Substitutions in a nanobody against YbeY

The target is endoribonuclease YbeY from Pseudobdellovibrionaceae: MKVNIVNEPEKLLSAPQLKKLVQRICRYFAVKKIRNRQMLLKKKELTVVFLSRAEMKTINYQFRKKNKPTDILSFASGDPESLGELLLCLPVLEEQAKRQQHSLQHETAYMLIHGILHLLGYDHELSKAEEQLMFRLQDRCFEEISRLFRSNIQSNST

The starting binder is this nanobody, numbered sequentially rather than by an antibody scheme: EVQLVESGGGLVQAGESLRLSCAASGSIEDSIIVGWYRQPPGKQREGVAAILPGGGLIYAESVKGRFAISKANAKNTVYLQMNSLRPEDTAVYYCKVTQDDRAYWGQGTQVTVSS

Structure prediction before any mutation:
């Protein structure tokens, strides 16, 4: 899976580190009994875009009629080669990380897992059962990724 | 710097189709977001359709299934195919390209849909 990073943030992770994190999440799910996992094996690319609070608010308002920024949006692609796109708002993630007493890197990893599950067809808004299933998948992946994330990424940054 | 020129607007009757074109003065291949927006009479500008960097498509709910956005990078052109037009689609339509940390807007093309 080729990972494209657009507008990479200067203070979070380098583009190579973000690519490795996303590829790790994809590899984790590719071997699990999950919805649409074949897309992780067949799709050639995934795009991650970082937006400012104002940019995210504009997209949410102009297209979704919600006048506020959000942490992440996910969009499936019409391109058969692409898994889709994830739009992240770093300032919102910073606020969430502070409230959850996580590092920004951990909050970002959690949101990337969340977004990839959405691209695979999970939707926590469909039912409580879907929400619980999605949270369980997110938590299991996050636990595995955070071990590696801690040893390789956090030791290199403050 | 990118200049954008819209064309293809006009007066049509409800149920008819129009195709808008937006010609860019330079490459749009590296653009972050490429899209069409519209300003109905007396209202704020609203998003109609957009193309994300990875080819993902966004549509406003009011146009989903009726409108189709596309681009031709070789021609530096963005298109909006508008089918089954309704009087409420009457607006000035603008294209927008985000490139080099800047947003570029066209001057707009009028679309008027009569009943």
């Amino acid at each position: 899976m080729k990972v494209n990073i657009v507008n990479e943030p200067e203070k979070l992770l380098s583009a190579p580190q973000l690519k490795k994190l996303v590829q790790r999440i994809c590899r984790y799910f590719a071997v699990k009994k999950i919805r649409n996992r074949q897309m992780l094996l067949k799709k050639k690319e995934l795009t991650v875009v970082f937006l400012s609070r104002a940019e995210m608010k504009t997209i949410n308002y102009q297209f979704r009629k919600k006048n506020k920024p959000t942490d992440i949006l996910s969009f499936a692609s019409g391109d058969p080669e692409s898994l889709g796109e994830l739009l992240l708002c770093l300032p919102v993630l910073e606020e969430q990380a502070k409230r959850q007493q996580h590092s920004l890197q951990h909050e970002t990893a959690y949101m990337l897992i969340h977004g990839i599950l959405h691209l695979l067809g999970y939707d926590h808004e469909l039912s409580k059962a879907e929400e619980q299933l999605m949270f369980r998948l997110q938590d299991r992946c996050f636990e595995e990724i955070s071990r590696l994330f801690r040893s390789n990424i956090q030791s290199n940054s403050t | 710097e990118v200049q954008l020129v819209e064309s293809g607007g006009g007066l049509v009757q409800a149920g008819e189709s129009l195709r808008l074109s937006c010609a860019a003065s330079g490459s749009i291949e590296d653009s972050i977001i490429v899209g069409w927006y519209r300003q109905p009479p007396g209202k704020q500008r609203e998003g109609v359709a957009a193309i994300l960097p990875g080819g993902g498509l966004i549509y406003a709910e009011s146009v989903k299934g009726r409108f189709a956005i596309s681009k031709a990078n070789a021609k530096n052109t963005v298109y909006l195919q508008m089918n089954s037009l309704r009087p409420e689609d009457t607006a000035v339509y603008y294209c927008k390209v985000t490139q080099d940390d800047r947003a570029y807007w066209g001057q707009g093309t009028q679309v008027t849909v009569s009943s």

None of these binders was made or tested, and all structures and binding effects are computed predictions.

Are Leu52Tyr and Gly56Arg predicted to raise binding? Both lie in the binder's CDR2 loop, where Leu52 rests against target Phe75, Glu85 and Leu87, and Gly56 grazes target Ser77 and Glu85. No, they lower it, and the starting design remains the running best. The mutant has no reliable pose, so crowding by the larger side chains is only a possible cause.

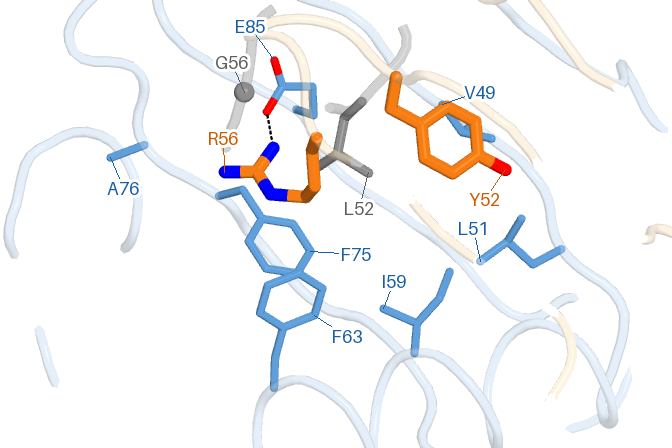
Leu52Tyr and Gly56Arg near target Phe63, Phe75 and Glu85, with old side chains gray, new ones orange and target residues blue. The close-ups each come from a single predicted structure, whose polar contacts are dashed; the text goes by what most predictions agree on, which may be fewer bonds.

In what direction, if any, does Ile33Trp move binding, given that this CDR1 isoleucine lies against target Ile59? Downward, the prediction says. The mutant cannot be placed with confidence; perhaps the indole ring needs more room than the site offers.

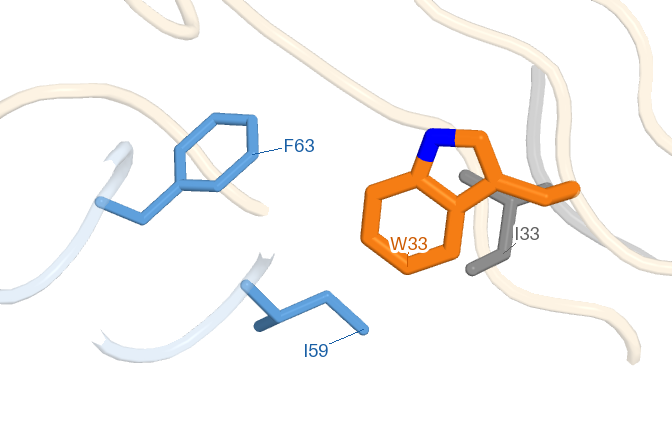
Ile33Trp beside target Ile59 and Phe63.

Do Ala50Pro and Leu57Ile weaken the interaction? In CDR2, Ala50 meets target Phe63, while Leu57 has no steady partner. Yes, the predicted interaction weakens, and no clear pose emerges. Proline and a beta-branched side chain could each strain the backbone, but their effects are not separated.

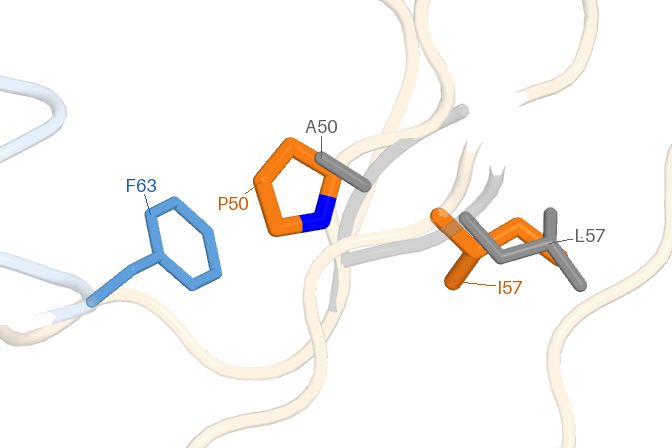
Ala50Pro and Leu57Ile laid onto the earlier pose, with target Phe63.

Do Gly54His and Tyr59Gly raise binding? The backbone of binder Gly54 hydrogen-bonds to target Glu85, and binder Tyr59 brushes target Phe63. They do not; predicted binding falls. The mutant's placement is uncertain, though losing one glycine and adding another may change the shape of CDR2.

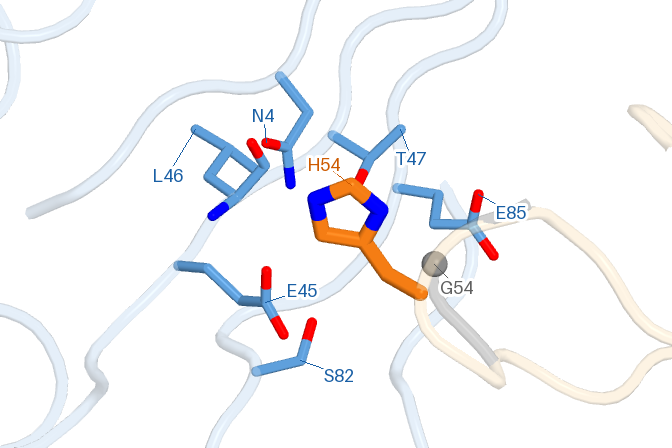
Gly54His laid onto the earlier pose, near target Thr47, Ser82 and Glu85.

Which way, if any, do Leu52Phe and Gly56Asn move binding? They replace the leucine nestled among target Phe75, Glu85 and Leu87 and the glycine skimming target Ser77 and Glu85. Modelled binding moves downward, with no dependable pose. An aromatic ring at 52 again accompanies a side chain at 56, so either could be responsible.

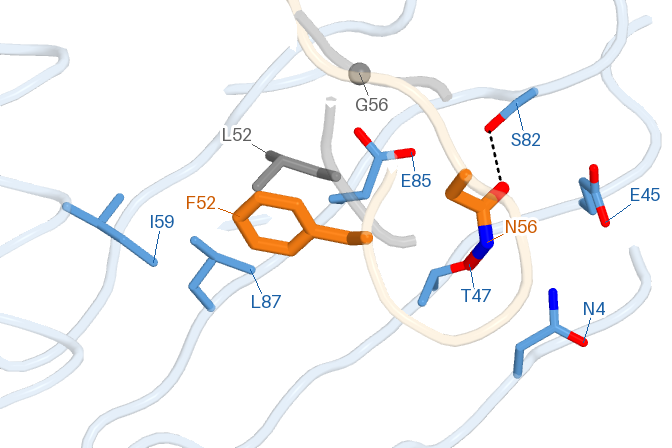
Leu52Phe and Gly56Asn with target Thr47, Ile59, Glu85 and Leu87.

Do Leu52Ile and Tyr59Trp weaken the interaction, changing that same leucine and the tyrosine at the edge of target Phe63? Yes, they are predicted to weaken it. No trustworthy pose shows why. Isoleucine keeps leucine's size but branches earlier, so its shape may matter, or the tryptophan may be too large.

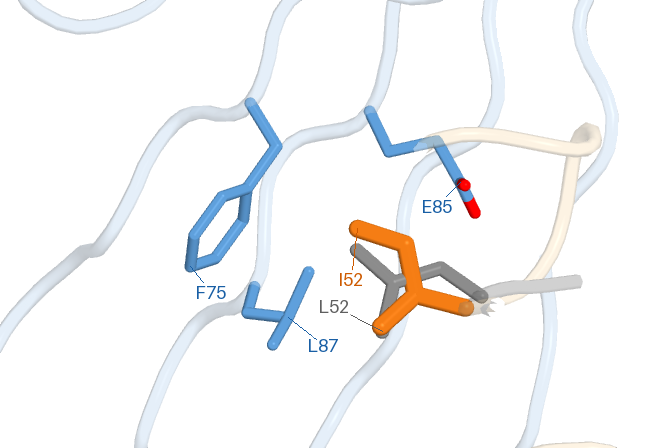
Leu52Ile laid onto the earlier pose, among target Phe75, Glu85 and Leu87.

Does Ile32Arg raise binding, at a CDR1 position that only grazes target Val6, Asn7 and Val49? It does, by a large predicted margin, and this mutant becomes the running best. Arg32 forms a salt bridge with target Glu55, although binder Tyr37 loses its packing against target Phe63. The likely gain comes from trading an underused hydrophobic group for a long, positive side chain that reaches a carboxylate.

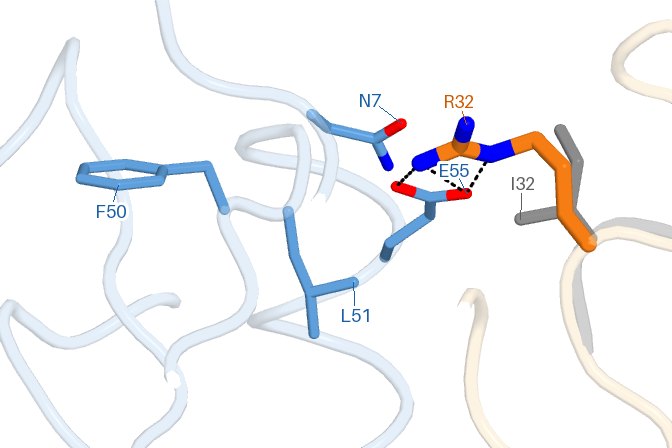
Ile32Arg near target Asn7, Leu51 and Glu55, with the old binder laid onto the new pose.

In what direction, if any, do Arg32Asn and Tyr59Asp move binding? Binder Arg32 pairs with target Glu55, and binder Tyr59 lightly touches target Phe63 and Phe75. Predicted binding moves steeply downward, leaving no credible pose. Short, neutral asparagine cannot make a salt bridge, which plausibly contributes, but a charge near the two phenylalanines could also hurt.

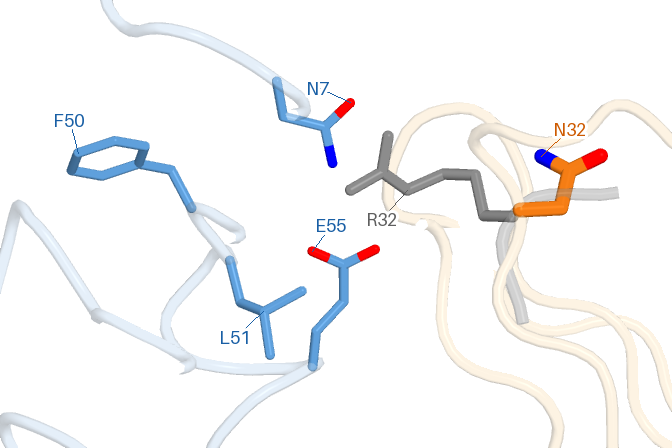
Arg32Asn with target Asn7, Phe50, Leu51 and Glu55.

Do Glu29Leu and Pro53Ile weaken the interaction? Glu29 in CDR1 has no steady target contact, while Pro53 in CDR2 sits against target Val49 and Leu51. No, the modelled interaction tightens, and both substitutions join the running best. Leu29 still has no lasting partner, and Ile53 merely brushes target Val6, Val49 and Glu85, but the pose shifts. Binder Tyr37 regains target Phe63, binder Leu52 regains target Phe75, and binder Gly54 recovers its backbone hydrogen bond to target Glu85, while binder Ile33 leaves target Glu55. The benefit seems indirect and cannot be assigned to either substitution.

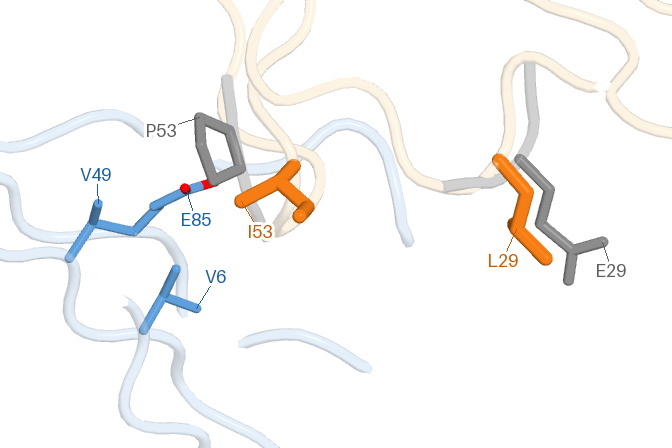
Pro53Ile and Glu29Leu with target Val6, Val49 and Glu85, the old binder laid onto the new pose.

Does Arg32Lys, which replaces the partner of target Glu55, raise binding? It does not; predicted binding is about flat, and the running best keeps arginine. Lysine makes the same salt bridge, suggesting that a positive charge with enough reach matters more than the group that carries it.

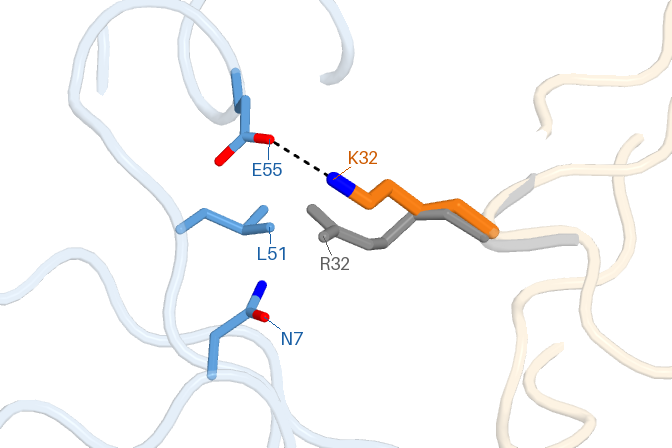
Arg32Lys beside target Asn7, Leu51 and Glu55.

Which way, if any, do Gly55Leu and Leu57Phe move binding? The backbone of binder Gly55 hydrogen-bonds to target Ser77, Gly78 and Glu85. Binder Leu57 makes a backbone hydrogen bond with target Ala76 and lies along target Ser77 and Gly78. Computed binding goes down. In a shifted pose those bonds disappear, with Leu55 against target Val6 and Phe57 just reaching target Glu85. New packing appears at binder positions 33, 52 and 53, but the framework loses contacts with target Tyr61, Phe63 and Lys65. The added packing apparently fails to repay these losses.

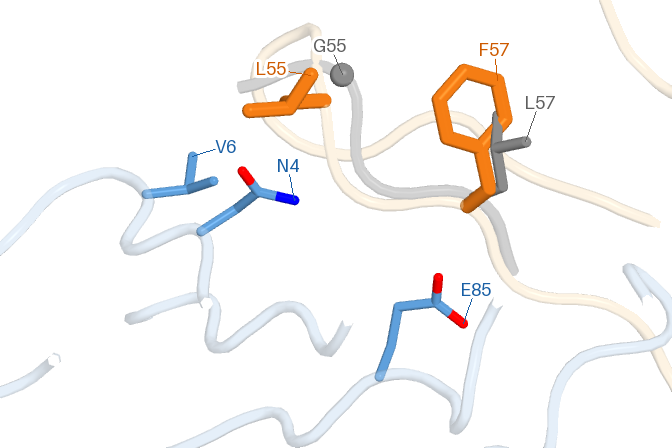
Gly55Leu and Leu57Phe near target Asn4, Val6 and Glu85, with the old binder laid onto the new pose.

Do Ile33Leu and Thr98Asp weaken the interaction? Binder Ile33 leans on target Ile59, and Thr98 in CDR3 makes no steady contact. No, the interaction is predicted to tighten, and both are carried into the running best. Leu33 only skims target Phe63, Asp98 finds no regular partner, and binder Tyr37 gains a hydrogen bond to target Gln62. That bond may help, but the substituted residues' own contacts do not explain the gain.

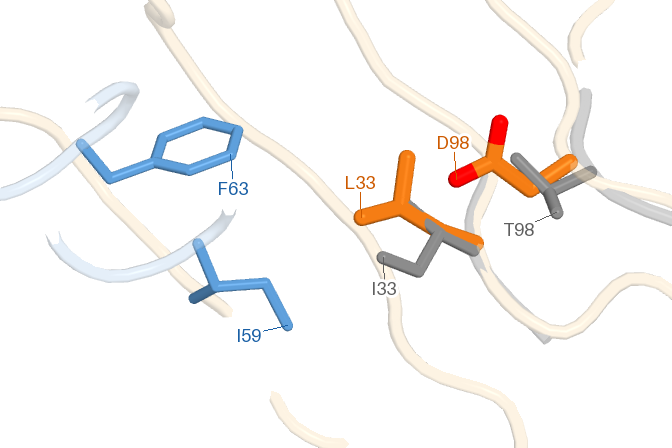
Ile33Leu and Thr98Asp with target Ile59 and Phe63.

Does Ile53Val raise binding, shortening a side chain in light contact with target Val6, Val49 and Glu85? No, modelled binding is essentially level, so isoleucine stays. Valine settles against target Val6, and the two branched hydrophobic residues appear interchangeable here.

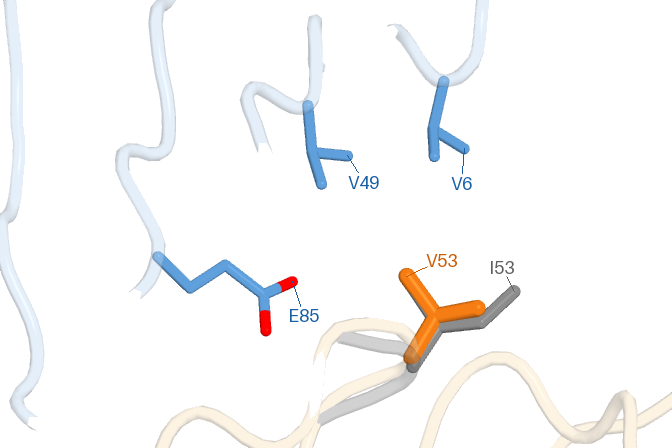
Ile53Val beside target Val6, Val49 and Glu85.

In what direction, if any, do Leu33Tyr and Gly55Val move binding? Binder Leu33 grazes target Phe63, and the backbone of binder Gly55 bonds to target Ser77, Gly78 and Glu85. Sharply downward, in the prediction, and the pose is unresolved. Valine may distort the hydrogen-bonded loop, while tyrosine may be too bulky at 33, as tryptophan seems to be.

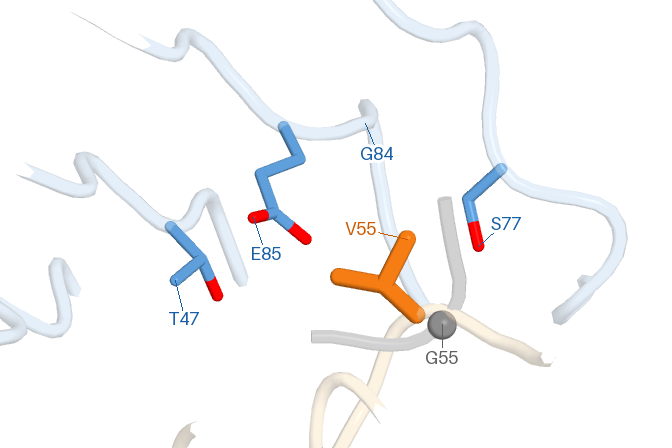
Gly55Val among target Thr47, Ser77, Gly84 and Glu85.

Do Leu52Ser and Gly55Asn weaken the interaction, replacing that same glycine and the leucine against target Phe75, Glu85 and Leu87? Yes, the predicted interaction weakens greatly, and no convincing pose remains. Small, polar serine would probably leave the hydrophobic patch poorly covered, and asparagine may crowd the loop.

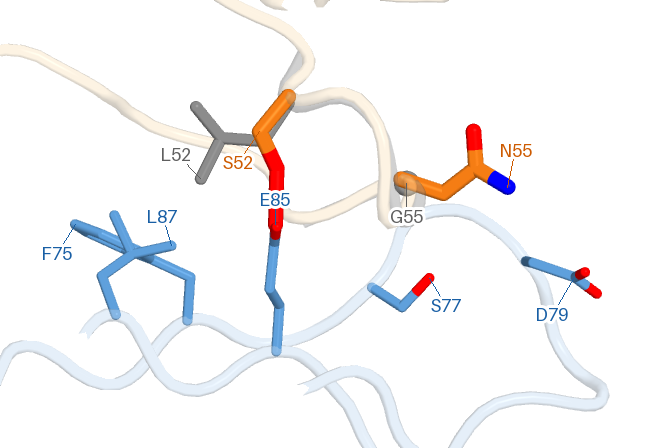
Gly55Asn and Leu52Ser with target Phe75, Ser77, Asp79, Glu85 and Leu87.

Does Gly55Asp alone raise binding, at the position bonded to target Ser77, Gly78 and Glu85? It does not; it lowers predicted binding. Asp55 keeps those backbone hydrogen bonds but brings its negative charge close to target Asp79. Repulsion between the carboxylates is the likely cost.

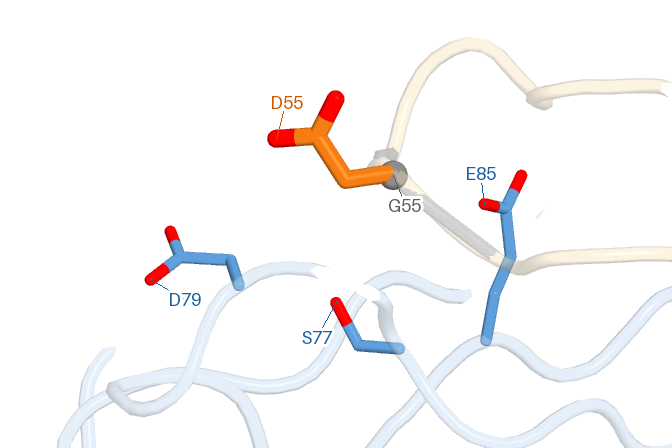
Gly55Asp near target Ser77, Asp79 and Glu85.

Which way, if any, do Ile58Tyr and Lys96His move binding? Ile58 in CDR2 presses against target Phe63 and Phe75, while Lys96 in CDR3 just reaches target Gln62. Computed binding drops a long way, and the mutant has no reliable placement. Tyrosine may fit poorly against the two rings, though a cost from histidine cannot be excluded.

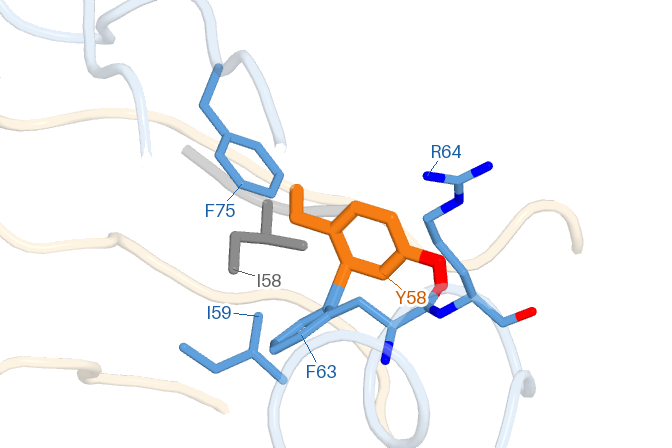
Ile58Tyr with target Ile59, Phe63, Arg64 and Phe75.

Do Gly54Ser and Gly56Val weaken the interaction, given that both binder glycines now hydrogen-bond to target Glu85 through their backbones? Yes, the predicted loss is large, and the new contacts are uncertain. Glycine allows close approach and unusual backbone angles, which this loop may need to wrap around the carboxylate.

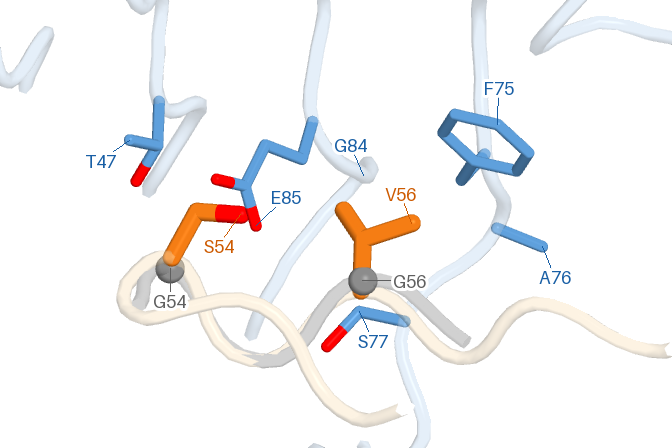
Gly56Val and Gly54Ser laid onto the earlier pose, near target Phe75, Ser77 and Glu85.

The overall best design carries Glu29Leu, Ile32Arg, Ile33Leu, Pro53Ile and Thr98Asp. It is predicted to bind far better than the starting nanobody, with moderate confidence in the modelled interface.

Its sequence is: EVQLVESGGGLVQAGESLRLSCAASGSILDSRLVGWYRQPPGKQREGVAAILIGGGLIYAESVKGRFAISKANAKNTVYLQMNSLRPEDTAVYYCKVDQDDRAYWGQGTQVTVSS

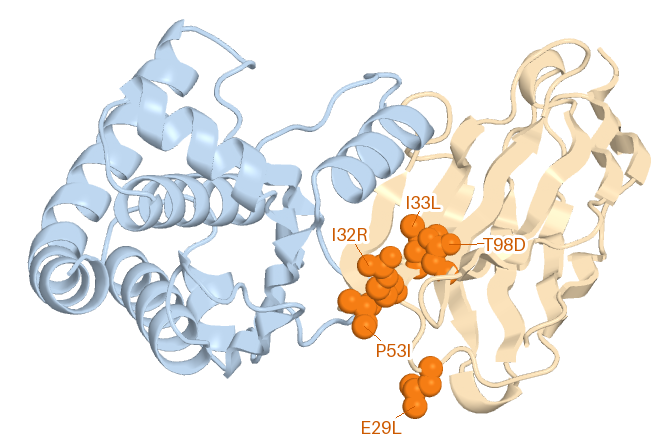
The final complex, with the target pale blue, the binder pale orange and side chains that differ from the start as orange spheres.

What, then, does this target want from a binder? The predictions favor a long, positive side chain at binder position 32, facing target Glu55. Arginine there is the only gain traced to a single substitution, and lysine does about as well.

In CDR2, they favor glycines at 54, 55 and 56, whose backbones surround target Glu85, and Leu57 lying along target Ala76 to Gly78. They also favor keeping the aliphatic Ala50, Leu52 and Ile58 over the hydrophobic surface of target Phe63, Phe75 and Leu87, with isoleucine or valine at binder position 53. Framework residues Tyr37, Gln44, Glu46 and Gly47 complete the interface through hydrogen bonds to target Tyr61 and Gln62 and a salt bridge to target Lys65, although no mutant tests them.

The predictions disfavor large aromatic residues at binder position 33, a negative charge at 55 beside target Asp79, and replacement of Leu52, Ile58 or the three glycines. Most of those warnings rest on paired substitutions, so they are less certain than the separate findings against Ile33Trp and Gly55Asp.